# Mutating an antibody against a demethylase

Our target is a demethylase: MLEIDNNKEFKILRLNKQEILKIGGCGICDSCNKALSNDGFMICVLFSCYCEKCYQEWYKVAINHEEDREIEKDVYENIKSKIKT

We start from this antibody Fv, with each chain numbered sequentially: VH: QVQLVQSGAEVKKPGASVKVSCKAFGYTFTDYDLHWVRQAPGQGLEWVGWIYPELSTTRYAQKFQGRVTMTRDTSISTAYMELSRLRSDDTAVYYCARGKTPYSGALGSWGQGTMVTVSS VL: DIQMTQSPSSVSASVGDRVTIACQASQYNPFLLNWYQQRPGKAPQLLIYKASTLQSGVPSRFSGSGSGTDFTLTINSLQPEDFATYYCQQKWFGQYTFGGGTKLEIK

The predicted pose of the binder on its target:
């Protein structure tokens, strides 16, 4: 599990396939429906796991809204806790 | 005031397609996922899919994959849901709904619904 | 596959009663479970989000709670306008699932 720093202050976790399965993912990009060939990008504010291409496309246009910060934090802490156990 | 206004009722024959519109008011249309949820007469709510209007990216429920297409026109703040190869069991009220926040999973605002009747 | 099992499918109650509606999720995710009210002939309305947070304008007689995969909606001291159908709903990796609904009827 690798936390991805970004200048938009999103909580992004780069996860391998074992970590994705551990948190209940199924190894598919939640944006394009294609199987993940590499690590996935867990976008905590969306509660979604994207392939790198779909993550980069989303990141270019995404705006961090204060209204979403509480739910993003809750998802992020829950996911980190699940991976650690 | 957030408002979602849907197109009028449709009557279709089996095998046809239907396209329902949802015009958004009172917020930045491209910032929020827009969902489609249907309800057959006397039945429960069934999620059809969502569109993220900024990117036109979509996610569909497995049941509808290959039959549904969600699109939008950002110049008029309008989303569309097209359902093809209609069957009688596609008869339902179709709702559009916006997330409570730009990215959350709670559906905070709902359109009035569009009745789609599929009859042989 | 994520599934939501909602019970009971219907309940009869009187004004002033306390009613509890249950929703069981197939996966633990209390932060994304939501509750909706649908009055006859109307669109659904958000009632509770994140398992226990009341939507603005929702009366305090409504409450939500949950632990693990088990969630409840409680209505204390039923009012005439509370006779409606109630749905739970969850988001899980880009998918949305509703419970089967609970119809609350006048006894």
């Amino acid at each position: 599990m690798l936390e991805i720093d970004n200048n938009k202050e999103f909580k992004i976790l780069r996860l391998n396939k074992q970590e994705i399965l551990k948190i209940g993912g199924c190894g598919i990009c939640d944006s394009c429906n294609k199987a993940l060939s590499n690590d996935g990008f867990m976008i905590c504010v969306l509660f979604s796991c994207y392939c790198e291409k779909c993550y980069q496309e989303w990141y270019k246009v995404a705006i961090n809204h204060e209204e979403d910060r509480e739910i993003e934090k809750d998802v992020y802490e829950n996911i980190k806790s699940k991976i650690k156990t | 005031q957030v408002q979602l206004v849907q197109s009028g009722a449709e009557v279709k024959k089996p095998g046809a397609s239907v396209k329902v519109s949802c015009k958004a008011f009172g917020y930045t249309f491209t910032d929020y996922d827009l969902h489609w949820v249907r309800q057959a007469p006397g039945q429960g709510l069934e999620w059809v899919g969502w569109i993220y209007p900024e990117l036109s990216t979509t996610r569909y429920a497995q049941k509808f994959q290959g039959r549904v297409t969600m699109t939008r026109d950002t110049s008029i703040s309008t989303a569309y849901m097209e359902l093809s190869r209609l069957r009688s069991d596609d008869t339902a009220v179709y709702y559009c709904a916006r997330g409570k926040t730009p990215y959350s999973g709670a559906l905070g605002s709902w359109g009035q619904g569009t009745m789609v009747t599929v009859s042989s | 596959d994520i599934q939501m099992t909602q019970s009971p499918s219907s309940v009869s109650a009187s004004v002033g009663d306390r009613v509890t509606i249950a929703c069981q999720a197939s996966q633990y995710n209390p932060f994304l479970l939501n509750w909706y009210q649908q009055r006859p002939g109307k669109a659904p309305q958000l009632l509770i989000y994140k398992a226990s947070t009341l939507q603005s304008g929702v009366p305090s007689r409504f409450s939500g709670s949950g632990s693990g995969t088990d969630f409840t909606l409680t209505i204390n001291s039923l009012q005439p306008e509370d006779f409606a159908t109630y749905y739970c709903q969850q988001k899980w990796f880009g998918q949305y699932t509703f419970g089967g609904g609970t119809k609350l009827e006048i006894k």

All structures and outcomes here are predicted rather than measured, and real binding may differ.

## Heavy P102->Y and light G94->K

Heavy P102->Y with light G94->K leaves the predicted hold on the target far looser than that of the starting design, our incumbent. The proline, in CDR-H3, rests against target H65, while the glycine, in CDR-L3, grazes target D30, F47 and S48. The candidate cannot be placed reliably, so we have no new contacts to read. Proline and glycine both shape loops, and bulky replacements may distort either one.

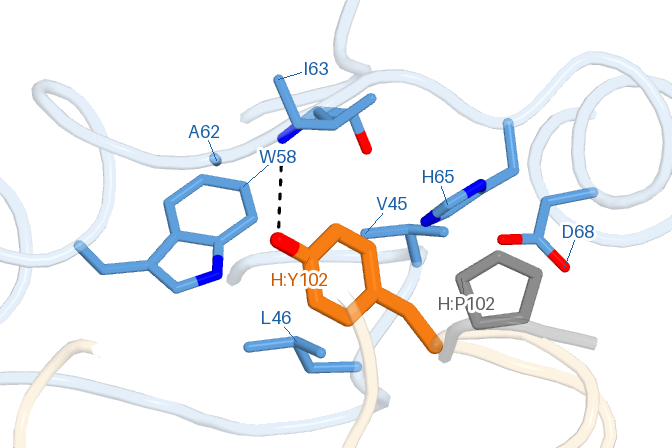
Heavy P102->Y near target W58, H65 and D68, with the old side chain gray, the new one orange and target residues blue. Throughout, dashed lines are the polar contacts of just the one model drawn; the discussion ignores those that don't recur across predictions.

## Heavy Y32->H and heavy R59->Y

With heavy Y32->H and R59->Y, the candidate likely ranks far below the incumbent as a binder. The arginine, in CDR-H2, makes a salt bridge to target D30 and a hydrogen bond to its backbone; tyrosine keeps only the packing. In CDR-H1, histidine gives up a faint contact with target E67. The lost polar bonds are the likelier cause, though we cannot separate the two mutations.

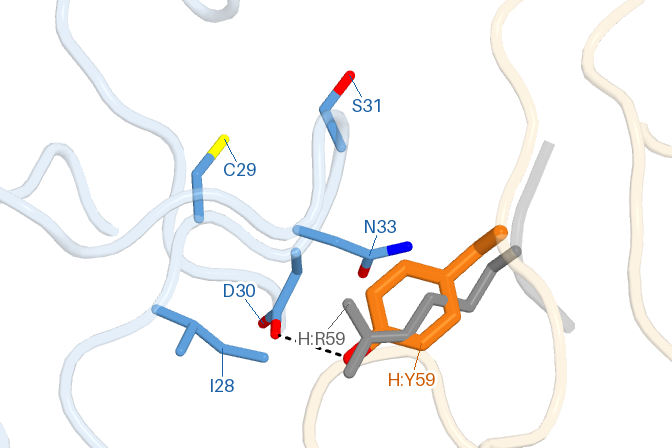
Heavy R59->Y beside target D30, S31 and N33.

## Light L32->F and light F93->I

The variant with light L32->F and F93->I is predicted to bind far worse. The new phenylalanine in CDR-L1 adds target V75 to its neighbours F47 and I71. In CDR-L3, however, light F93 spreads across target I23, G24, G25, M42, F47 and C49, with a backbone hydrogen bond to F47. Isoleucine keeps only the packing against I23 and F47, which suggests that a branched side chain cannot replace the flat ring.

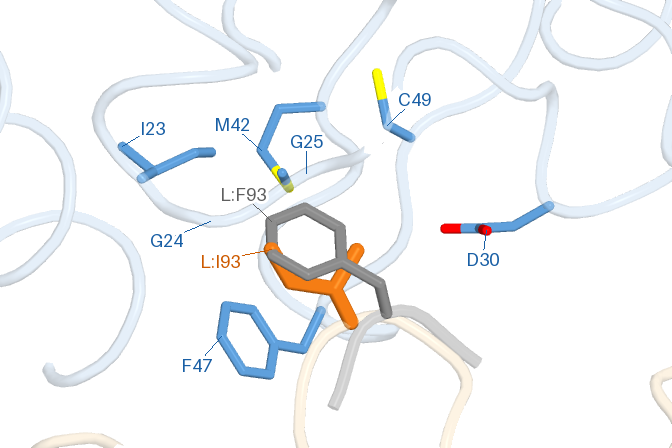
Light F93->I among target I23, G24, M42, F47 and C49.

## Heavy E54->A and light L32->F

Due to heavy E54->A and light L32->F, the modelled interaction is reinforced. Alanine, in CDR-H2, retains little of the glutamate's contact with target V61, while phenylalanine again reaches target V75, now with light F93 intact. The benefit could come from removing a charge beside a hydrophobic residue, from covering more of a target helix, or from both. This candidate becomes the incumbent.

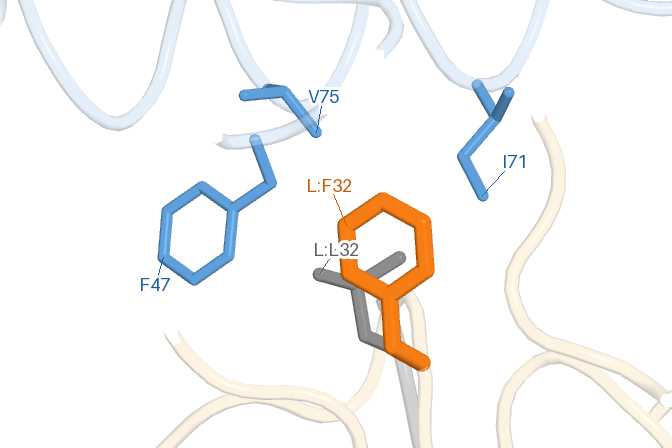
Light L32->F with target F47, I71 and V75.

## Light P30->E and light Q95->D

By the model's reckoning, the variant with light P30->E and Q95->D is a stronger binder than the incumbent. Neither position, in CDR-L1 and CDR-L3 respectively, touches the target consistently before or after. Elsewhere, heavy Y103 gains contact with target H65, and light F93 with target D30. The effect may be indirect, but the contacts do not tell us how it arises. We carry both mutations forward.

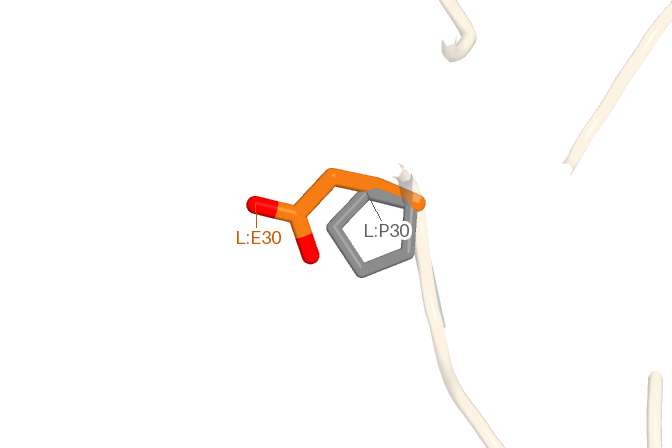
Light P30->E, with no target residue near enough to draw.

## Heavy S56->G

Heavy S56->G leaves the predicted hold about as it was. Neither serine nor glycine makes a lasting contact from this CDR-H2 position, so the hydroxyl appears dispensable. The incumbent stays, with its serine.

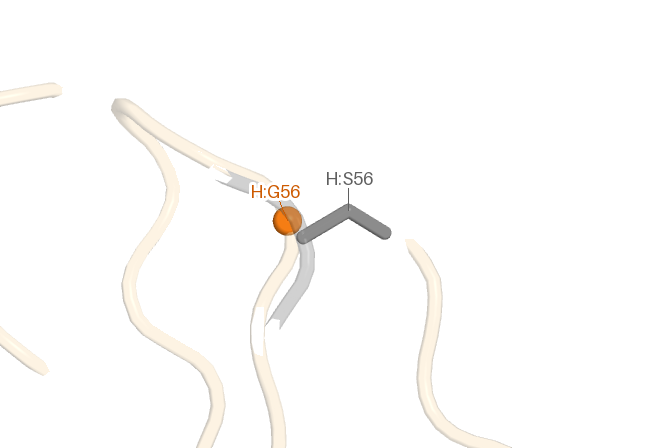
Heavy S56->G, with no target residue close enough to show.

## Light F32->W and light F93->K

With light F32->W and F93->K, the candidate likely falls far below the incumbent. The antibody shifts on the target. Tryptophan loses the contacts with target F47, I71 and V75, and lysine leaves the patch around target I23 and M42, making a backbone hydrogen bond to target E67. Even the heavy chain suffers, losing packing against target W58 and the salt bridge to target D30. Charge on a hydrophobic patch and an oversized ring are both plausible causes.

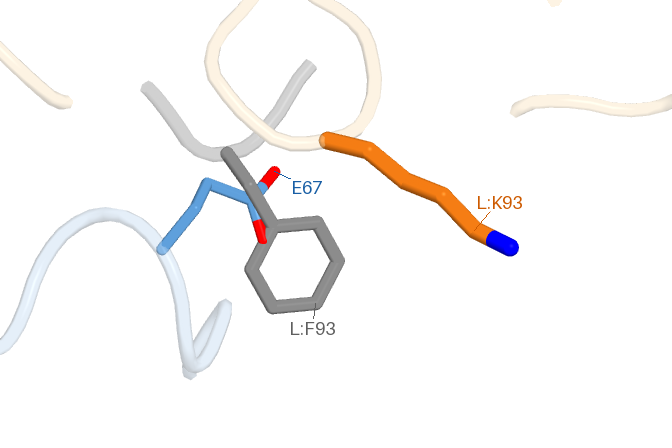
Light F93->K near target E67, with the old binder laid onto the new pose.

## Heavy D31->N

The heavy D31->N variant is expected to bind about as well as the incumbent. Aspartate and asparagine have similar shapes, and both lie against target H65 from CDR-H1. The negative charge seems to matter little here, and we keep the incumbent.

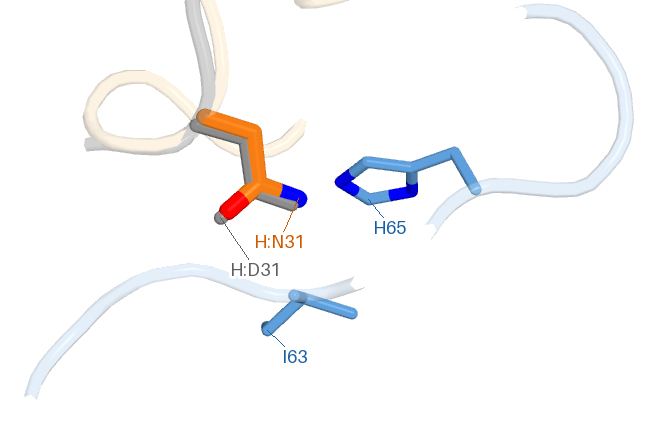
Heavy D31->N beside target I63 and H65.

## Light E30->P and light F32->L

Light E30->P and F32->L together undermine the predicted interaction. Both restore starting residues. Leucine still meets target F47 and I71 but falls short of V75, and heavy Y103 loses its contact with target H65. Light position 30 has no stable contact either way. Each reversal undoes part of an earlier gain, so either could be responsible.

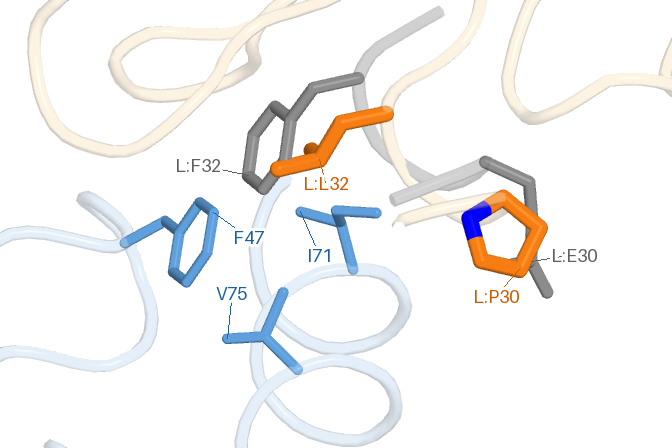
Light F32->L and E30->P, with target F47, I71 and V75.

## Light F93->V

By the model's reckoning, light F93->V makes a far weaker binder than the incumbent. Phenylalanine covers target I23, G24, G25, D30, M42 and F47, whereas valine reaches only D30. A new salt bridge from light K50 to target D74 does not make up for it. Here we see light position 93 changed alone, and the inference is that hydrophobic character is not enough: this patch needs the breadth of a ring.

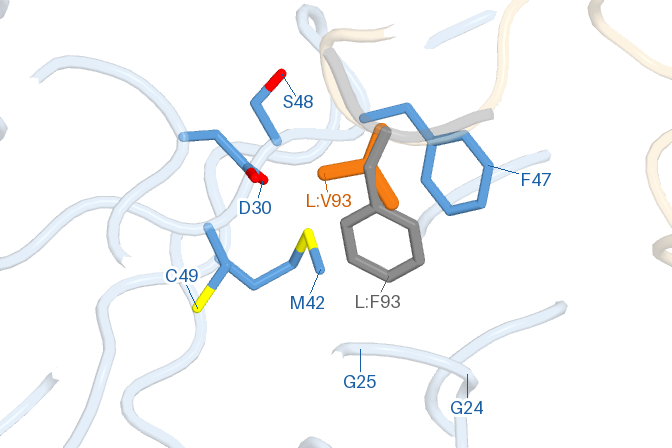
Light F93->V among target G24, G25, D30, M42 and F47.

## Heavy Y52->K

Heavy Y52->K leaves the computed hold essentially unchanged. The tyrosine, in CDR-H2, only brushes target W58 and V61, and lysine is just as lightly engaged with target L46 and Y50. Nearby, heavy L55 trades target W58 for E57, and heavy T57 picks up target S31. These exchanges seem to cancel, and the incumbent remains.

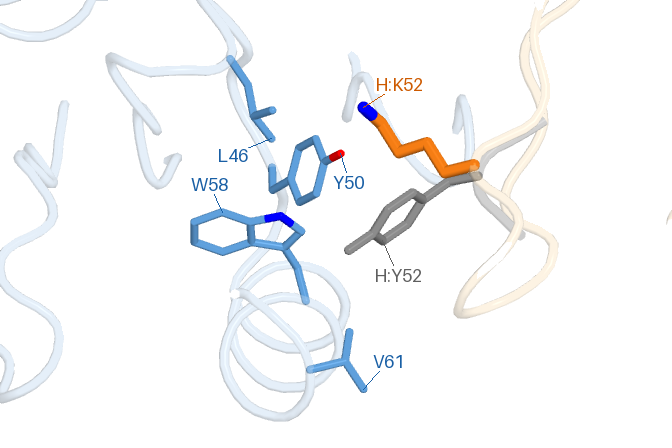
Heavy Y52->K with target L46, Y50, W58 and V61.

## Heavy A54->V and light F32->L

With heavy A54->V and light F32->L, the candidate likely ranks alongside the incumbent. Valine sits more fully against target V61 than alanine does, while leucine again gives up target V75. A gain may offset a loss, or neither may matter much, which would point to light E30->P as the costly part of the earlier reversal. Neither mutation is kept.

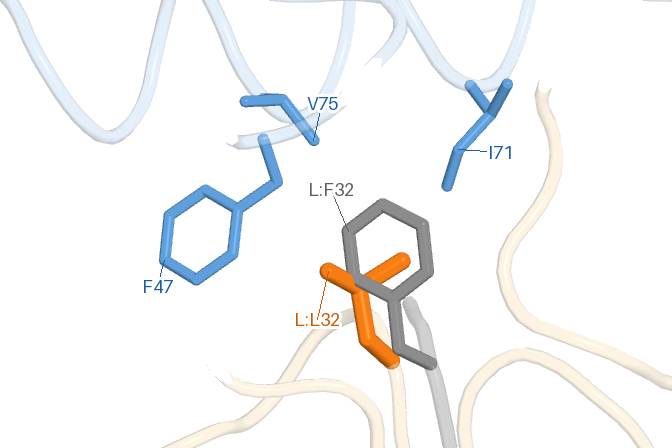
Light F32->L beside target F47, I71 and V75.

## Heavy G105->A

The heavy G105->A variant is predicted to bind about equally well. This CDR-H3 position makes no persistent contact with or without the methyl group. Elsewhere, light K91 replaces light N29 against target F47, and light F93 loses target D30. The loop seems to tolerate the addition, but the incumbent stands.

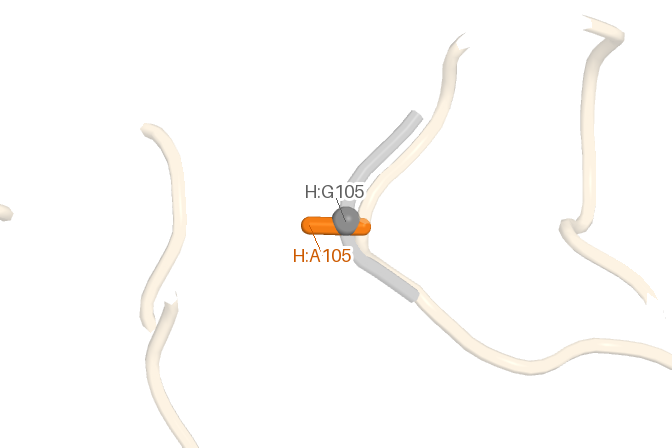
Heavy G105->A, with no target residue within drawing distance.

## Light N29->V

Due to light N29->V, the modelled interaction is undermined. Asparagine leans on target F47 from CDR-L1, whereas valine finds no regular partner, and an added contact between light F93 and target S48 does not compensate. Valine branches close to the backbone and may favor a different loop shape, so a more hydrophobic residue need not pack better.

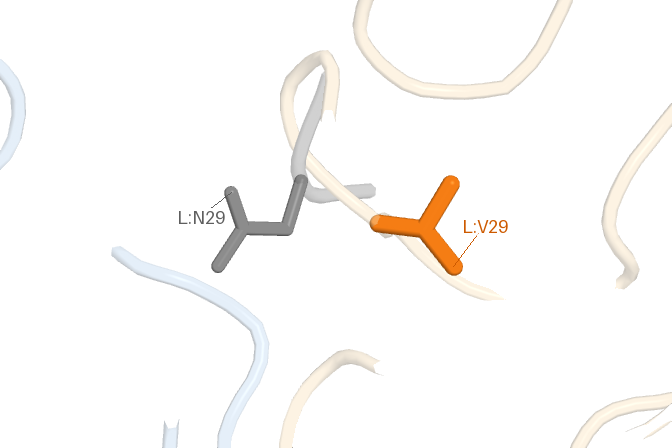
Light N29->V, with the old binder laid onto the new pose and no target residue near enough to draw.

## Heavy L107->F and light F32->N

By the model's reckoning, heavy L107->F with light F32->N gives about as good a binder as the incumbent. Heavy position 107, in CDR-H3, has no consistent contact in either form. Asparagine merely skims target F47 and I71, and heavy R59 loses its salt bridge, while heavy Y103 gains target F10 and light K91 gains target F47. The contacts do not fully explain the tie, but the ring at light position 32 appears replaceable in this pairing. We keep the incumbent.

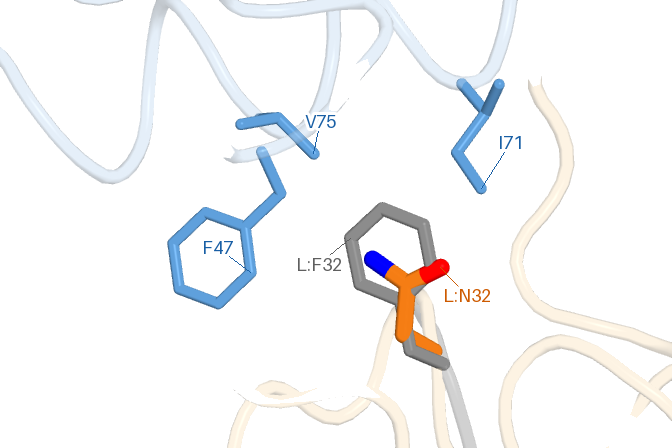
Light F32->N with target F47, I71 and V75.

## Heavy D33->Y

Heavy D33->Y leaves the predicted hold tighter than the incumbent's. The aspartate in CDR-H1 has no steady partner, but tyrosine lies against target L46 and forms a hydrogen bond with target W58. Its ring and hydroxyl plausibly suit a hydrophobic surface that also offers a polar group. Heavy Y103 gains target F10, although heavy R59 loses its salt bridge to target D30 and light N29 loses target F47. This is our new incumbent.

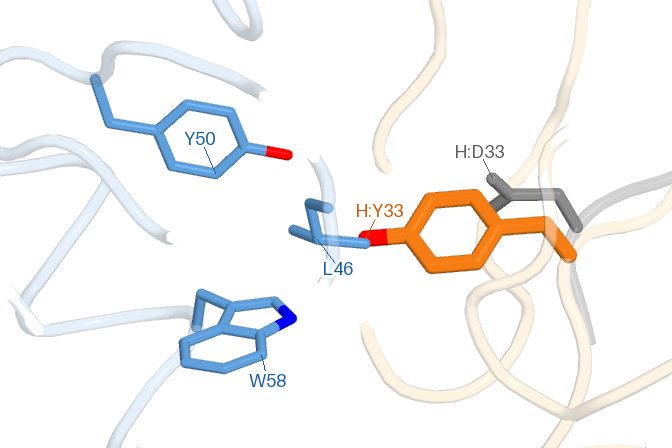
Heavy D33->Y beside target L46, Y50 and W58.

## Heavy Y52->P and heavy S104->V

With heavy Y52->P and S104->V, the candidate likely ranks below the incumbent. In CDR-H3, valine trades serine's glancing contact with target D68 for packing against target L46. But heavy Y52 now rests on target W58, and proline loses that contact. The hydrogen bond from heavy Y33 goes too, as does the contact of heavy L55 with target V61. Since lysine is tolerated at heavy position 52 in an earlier background, we might suspect proline's backbone constraint, though valine could also contribute.

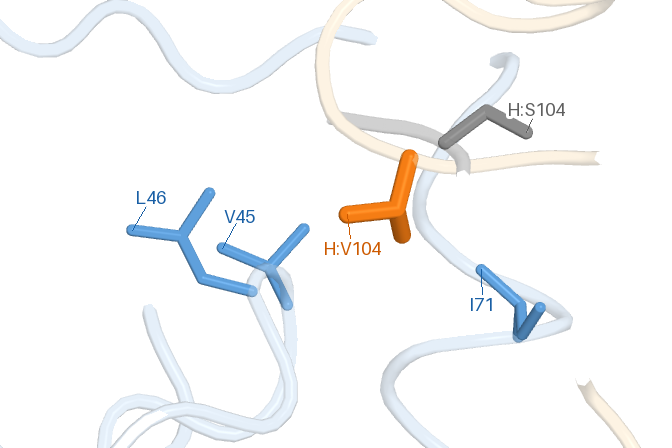
Heavy S104->V near target V45, L46 and I71.

## Heavy Y103->D

The heavy Y103->D variant is predicted to bind worse. This CDR-H3 tyrosine nestles among target F10, V45, L46, W58, H65 and D68, with hydrogen bonds to the I63 backbone and, through its own backbone, to D68. Aspartate touches only V45, L46 and D68, and brings its negative charge close to that of D68. Heavy R59 regains its salt bridge, but heavy Y33 loses its hydrogen bond. An underfilled pocket and charge repulsion probably both count.

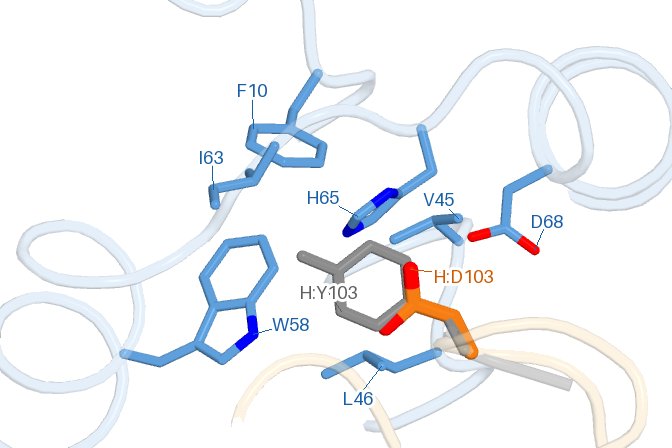
Heavy Y103->D among target F10, V45, L46, W58, I63, H65 and D68.

## What this target wants from a binder

The best design carries heavy D33->Y and E54->A with light P30->E, L32->F and Q95->D. It is predicted to bind far better than the start, with a confidently modelled interface.

Here is its sequence: VH: QVQLVQSGAEVKKPGASVKVSCKAFGYTFTDYYLHWVRQAPGQGLEWVGWIYPALSTTRYAQKFQGRVTMTRDTSISTAYMELSRLRSDDTAVYYCARGKTPYSGALGSWGQGTMVTVSS VL: DIQMTQSPSSVSASVGDRVTIACQASQYNEFFLNWYQQRPGKAPQLLIYKASTLQSGVPSRFSGSGSGTDFTLTINSLQPEDFATYYCQQKWFGDYTFGGGTKLEIK

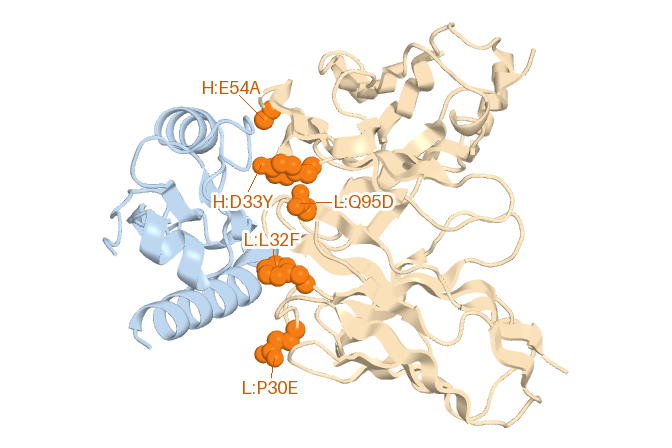
The whole final complex, with the target pale blue, the binder pale orange and side chains that differ from the start as orange spheres.

The predictions favor an interface built on three aromatic residues, each supported by a single mutation. Light F93 lays a broad ring across target I23, G24, G25, M42 and F47. Heavy Y103 fills the site lined by target V45, L46 and W58 and bonds to the I63 backbone. Heavy Y33 adds packing against target L46 and a hydrogen bond to W58.

Around them, the evidence comes mostly from paired mutations. It favors arginine at heavy position 59, which in the final design hydrogen-bonds to target N33 and the D30 backbone, although its salt bridge appears expendable. A small nonpolar residue suits heavy position 54, beside target V61. Light F32 extends the packing to target V75 without seeming essential, and the acidic pair light E30 and D95 is favored for reasons the contacts leave open.

The predictions argue against smaller or charged residues at light position 93, an acid at heavy position 103 next to target D68, and valine at light position 29. More tentatively, they discourage proline at heavy position 52 and bulky replacements for the loop-shaping pair heavy P102 and light G94.